Client: The target is a DUF411 domain-containing protein from Hyphomicrobiales: MSVYKTPWCGCCEAWVEAMKDAGYAVTVQDLEDLTQIKKQAEVSPDLEGCHTAVLDGERQYVLEGHVPLDAIDKLLREEPDMRGIAAPGMPAGSLGMGDDSDAEYNVYAFTGSSADTPQLFYQAGRD

The starting antibody Fv, with its heavy chain (HC) and light chain (LC) each numbered sequentially, is: VH: EVKLEESGGGLVQPGGSMKLSCVASGFDLKYAYVNWVRQSPEKGLEWVAEIAFGSKKPVTYYAESVKGRFTISSDKSKRSVYLQMNNLRAEDTGIYFCSLNKNGEDYWGQGTLVTVSS VL: QAVVTQESALTTSPGETVTLTCRSSTGAVTNLHFANWVQEKPDHLFTGLIGGTSNRTPGVPARFSGSLIGDKAALTITGAQTDDEAIYFCALRYKGSWVFGGGTKLTVL

Consultant: The structures, and every verdict on whether a replacement helps, harms or leaves binding alone, are computed rather than measured.

Client: What does HC N103->I do?

Consultant: It is predicted to weaken binding greatly. In CDR-H3, N103 rests against target M97 and hydrogen-bonds to the backbone of target G98. With isoleucine, no reliable bound structure emerges. Isoleucine is similar in size but has no amide, so losing that bond is a plausible cause.

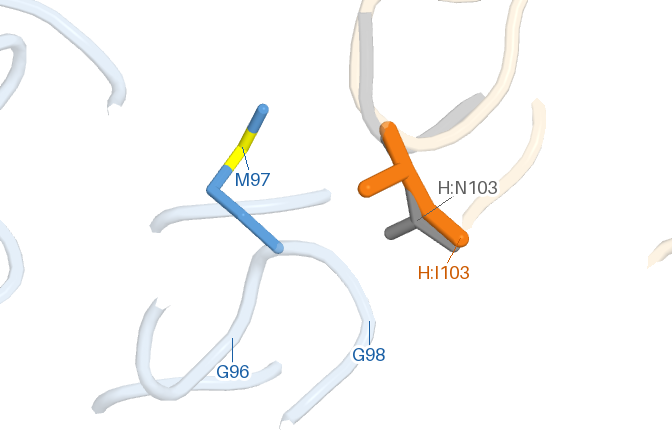
HC N103->I beside target G96, M97 and G98, with the old side chain in gray, the new one in orange and target residues in blue. Throughout, dashed lines are the polar contacts of just the one model drawn; the discussion ignores those that don't recur across predictions.

Client: And LC F34->W?

Consultant: This mutant ranks far worse. F34, in CDR-L1, packs against target W8, C50 and M90, whereas the tryptophan version cannot be placed with confidence. The double ring may be too bulky for the space among those residues.

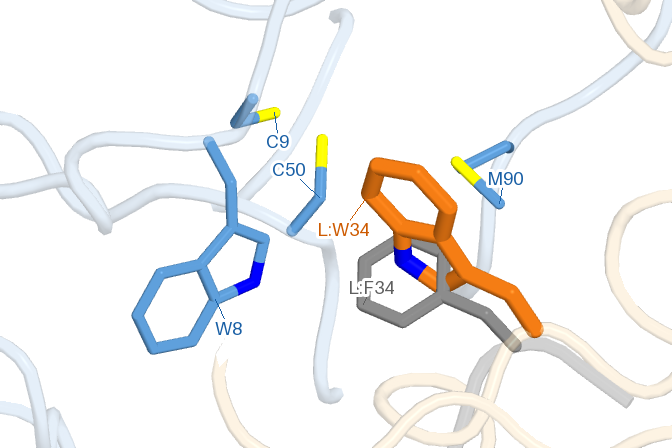
LC F34->W with target W8, C9, C50 and M90.

Client: What about LC G96->E?

Consultant: Predicted binding is much weaker. This CDR-L3 glycine only grazes target E32, and glutamate leaves the binding arrangement uncertain. Repulsion between two neighboring carboxylates is a reasonable inference.

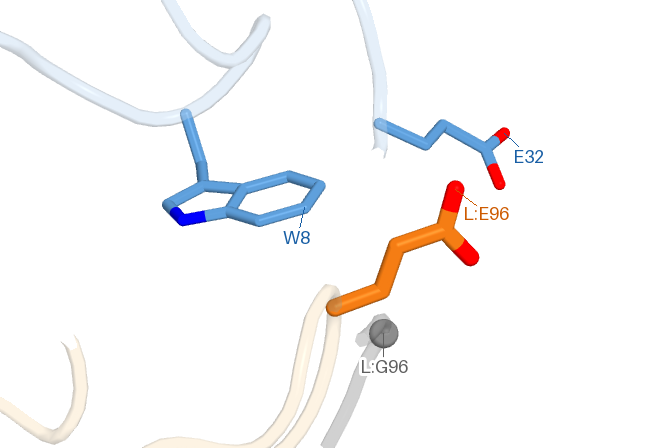
LC G96->E with target W8 and E32.

Client: How does LC G52->K fare?

Consultant: It is expected to reduce affinity sharply. G52, in CDR-L2, just brushes target M90, and lysine yields no dependable model of the complex. A long, charged side chain probably fits poorly beside that nonpolar methionine.

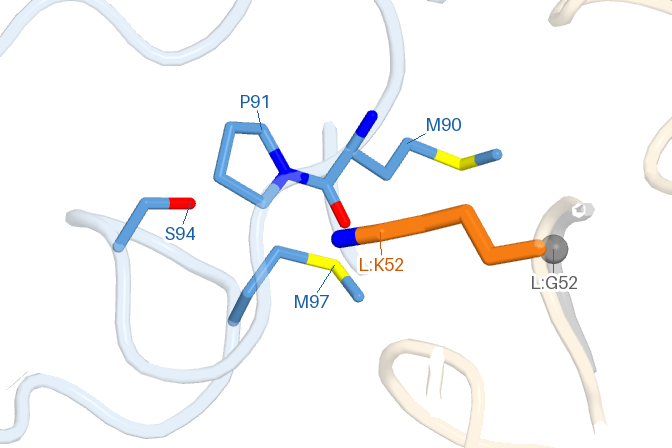
LC G52->K laid onto the parent's pose, with target M90, P91, S94 and M97.

Client: What happens with LC G96->L?

Consultant: It ranks better and becomes the parent sequence. Leucine packs against target E32, which glycine scarcely reaches, and LC K95 gains a backbone hydrogen bond to target W8. In exchange, target E32 loses its hydrogen bond with HC Y61 and its packing with LC K95. Since this position has room for a side chain, glutamate's trouble seems more likely to be charge than size.

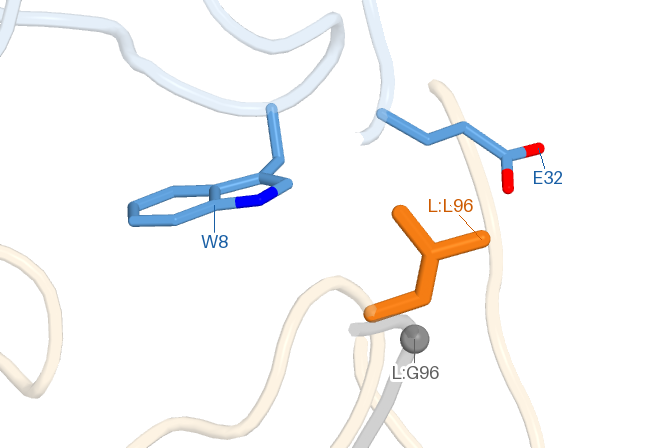
LC G96->L with target W8 and E32.

Client: Suppose HC S55->I, HC N103->K and LC F34->W come together?

Consultant: The combination is predicted to weaken binding severely, with no trustworthy pose. In the parent, HC S55 in CDR-H2 hydrogen-bonds to target E13 through both backbone and side chain, HC N103 holds target M97 and G98, and LC F34 meets target W8, C50 and M90. Isoleucine lacks serine's hydroxyl, but blame cannot be apportioned, especially as the tryptophan is already damaging alone.

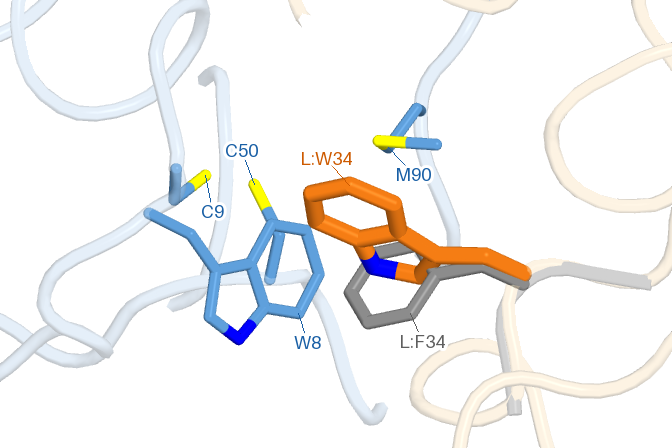
LC F34->W from this mutant, laid onto the parent's pose, with target W8, C9, C50 and M90.

Client: How about HC Y31->F, HC Y33->E and LC F34->Y?

Consultant: Predicted binding is much stronger, and all three carry into the new parent sequence. In CDR-H1, F31 keeps tyrosine's packing on the target helix at G10, E13 and A14, and adds E17. HC Y33 has no consistent contact, whereas E33 hydrogen-bonds to the backbone of target G10, as a carboxylate can with an exposed NH. LC Y34 retains target W8, C50 and M90. Elsewhere, HC K30 gains a salt bridge with target E17, and HC V59 gains packing on target W8. The gain belongs to the set, since no replacement is isolated.

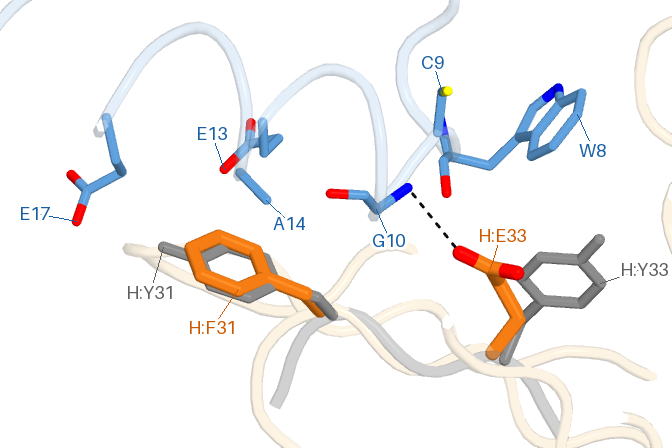
HC Y31->F and HC Y33->E with target W8, C9, G10, E13, A14 and E17.

Client: What does HC N103->K do by itself?

Consultant: It ranks far below the parent. Asparagine's contacts with target M97 and the G98 backbone give way to an unresolved binding mode. Lysine can donate hydrogen bonds, but it is longer and charged. Taken with isoleucine, this suggests the site needs a short, neutral, polar group.

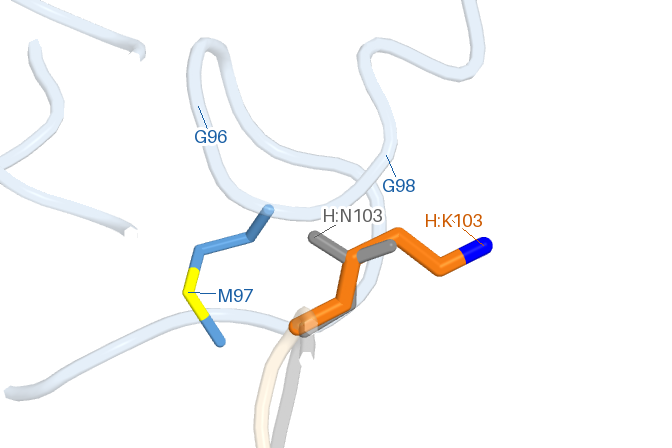
HC N103->K with target G96, M97 and G98.

Client: And LC L32->I?

Consultant: Predicted binding is essentially unchanged, so the parent keeps leucine. This CDR-L1 residue packs against target K38, while isoleucine only skims target K38, E48 and G49. Close packing here may contribute little.

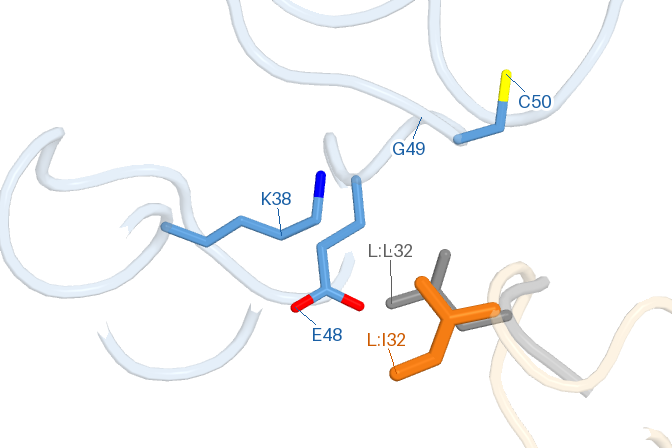
LC L32->I with target K38, E48, G49 and C50.

Client: What follows from HC A52->E?

Consultant: The replacement is expected to reduce affinity substantially. Both alanine and glutamate pack on target W8 from CDR-H2, but the neighbors change. HC F31 and HC E33 lose their contacts with target G10, and HC V59 comes off target W8. New packing by HC N103 on target G98, LC L32 on target C50 and LC K95 on target W8 does not compensate. The larger, charged residue probably shifts the heavy-chain loops out of position.

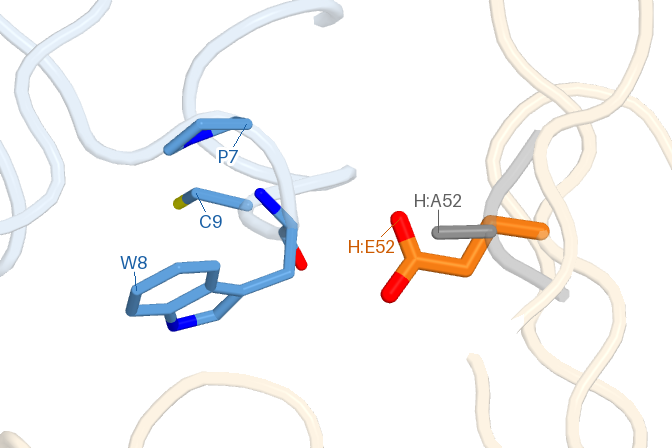
HC A52->E with target P7, W8 and C9.

Client: What about HC F31->R, LC Y34->R and LC L96->F together?

Consultant: This mutant ranks far worse, and its placement on the target is unreliable. The replacements disturb HC F31 on the target helix, LC Y34 against target W8, C50 and M90, and LC L96 against target E32. Trading two packed rings for charged side chains may be costly, though the individual effects cannot be separated here.

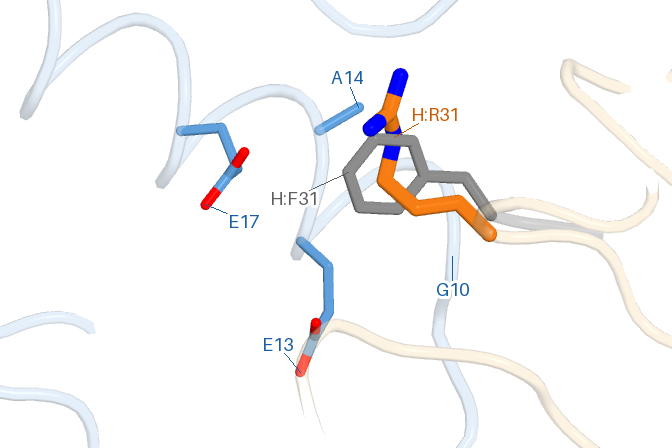
HC F31->R laid onto the parent's pose, with target G10, E13, A14 and E17.

Client: And LC Y34->R alone?

Consultant: Predicted binding is far weaker, again without a credible complex. Tyrosine lies against target W8, C50 and M90, a largely nonpolar patch that probably offers a charge little compensation for shedding water. This replacement could account for the preceding result, but that does not clear the other two.

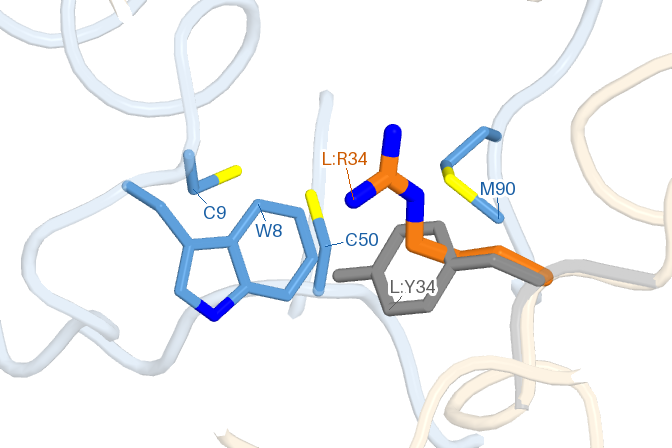
LC Y34->R laid onto the parent's pose, with target W8, C9, C50 and M90.

Client: How does LC Y34->L compare with the parent?

Consultant: It is predicted to weaken binding markedly. Leucine keeps target M90 but loses target W8 and C50, and HC V59 also loses target W8. Being hydrophobic appears insufficient. Across the variants here, a single six-membered aromatic ring seems to supply the reach and shape required.

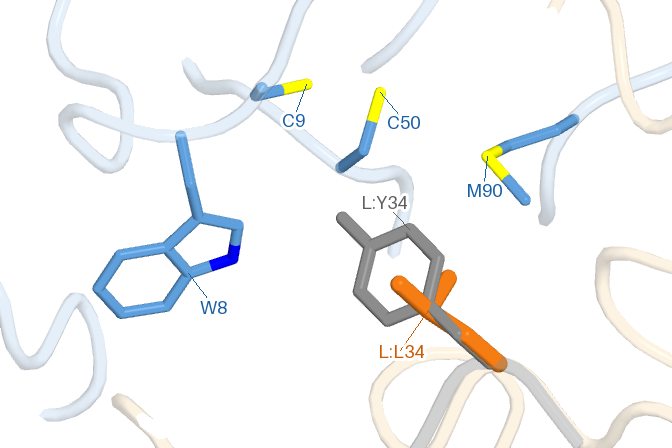
LC Y34->L with target W8, C9, C50 and M90.

Client: What about LC R93->V?

Consultant: It ranks much worse. R93, in CDR-L3, packs on target W8, while valine makes no lasting target contact. Target W8 also loses packing from HC V59 and LC Y34, and the backbone bond from LC K95. LC L96 picks up target W8 and HC N103 picks up target G98, without making up the difference. Arginine's long side chain may help seat the tryptophan among its other partners.

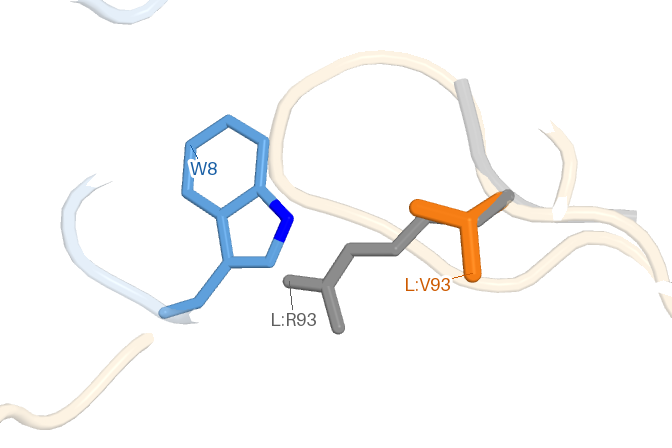
LC R93->V with target W8.

Client: And LC G52->S?

Consultant: It is expected to enhance affinity, and it joins the parent sequence. Serine turns glycine's faint touch on target M90 into packing, and HC N103 adds packing on target G98. No hydrogen bond from serine to the target appears, so it probably fills a small gap that cannot accommodate lysine.

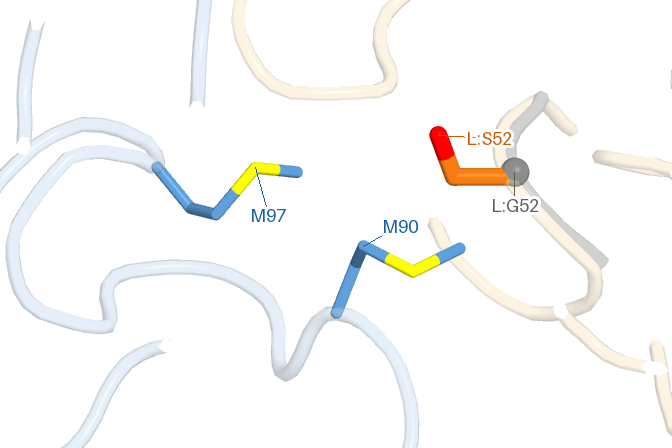
LC G52->S with target M90 and M97.

Client: What happens with HC F31->Y, HC E33->L and LC R93->K?

Consultant: Predicted binding is weaker, so the parent stays. HC Y31 keeps target G10, E13 and A14 but loses E17. HC L33 packs on target W8, as glutamate does in this parent, but cannot make its hydrogen bond to target G10. LC K93 preserves arginine's contact with target W8. HC S55 gains a backbone bond to target E13, while the HC K30 salt bridge, HC V59 on target W8 and HC N103 on target G98 all disappear. The lost polar contacts may matter, but no single replacement can be blamed.

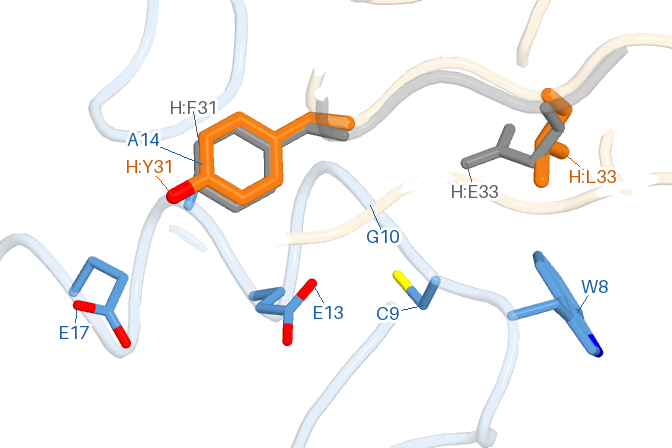
HC F31->Y and HC E33->L with target W8, C9, G10, E13, A14 and E17.

Client: Which design is best overall?

Consultant: The one carrying HC Y31->F, HC Y33->E, LC F34->Y, LC G52->S and LC G96->L. It ranks far better than the start, and its interface is predicted with confidence.

Its sequence is: VH: EVKLEESGGGLVQPGGSMKLSCVASGFDLKFAEVNWVRQSPEKGLEWVAEIAFGSKKPVTYYAESVKGRFTISSDKSKRSVYLQMNNLRAEDTGIYFCSLNKNGEDYWGQGTLVTVSS VL: QAVVTQESALTTSPGETVTLTCRSSTGAVTNLHYANWVQEKPDHLFTGLIGSTSNRTPGVPARFSGSLIGDKAALTITGAQTDDEAIYFCALRYKLSWVFGGGTKLTVL

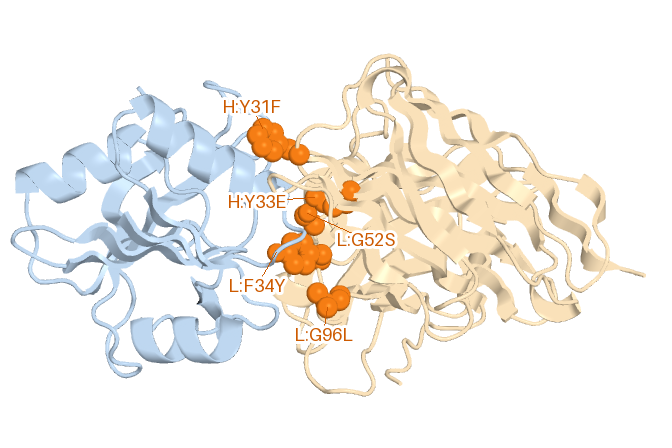
The final complex, with the target in pale blue, the binder in pale orange and side chains that differ from the start as orange spheres.

Client: So what does this target want from a binder?

Consultant: The predictions favor surrounding target W8, here with HC E33, A52, V59 and Y61 and LC Y34, R93 and K95. They prefer a small residue at HC 52, a long one such as arginine at LC 93, and tyrosine or phenylalanine at LC 34, which also reaches target C50 and M90.

Along the target's M90 to G98 stretch, they favor asparagine at HC 103 and a small serine at LC 52, with LC N55 bonding to the M90 backbone. On the helix, the favored combination is HC F31 for packing, HC E33 for the G10 backbone and HC K30 opposite E17. LC L96 suits target E32, with LC K95 forming a salt bridge to target D33, while LC 32 accepts leucine or isoleucine.

The predictions argue against glutamate at HC 52 or LC 96, lysine at LC 52, isoleucine or lysine at HC 103, valine at LC 93, and tryptophan, arginine or leucine at LC 34.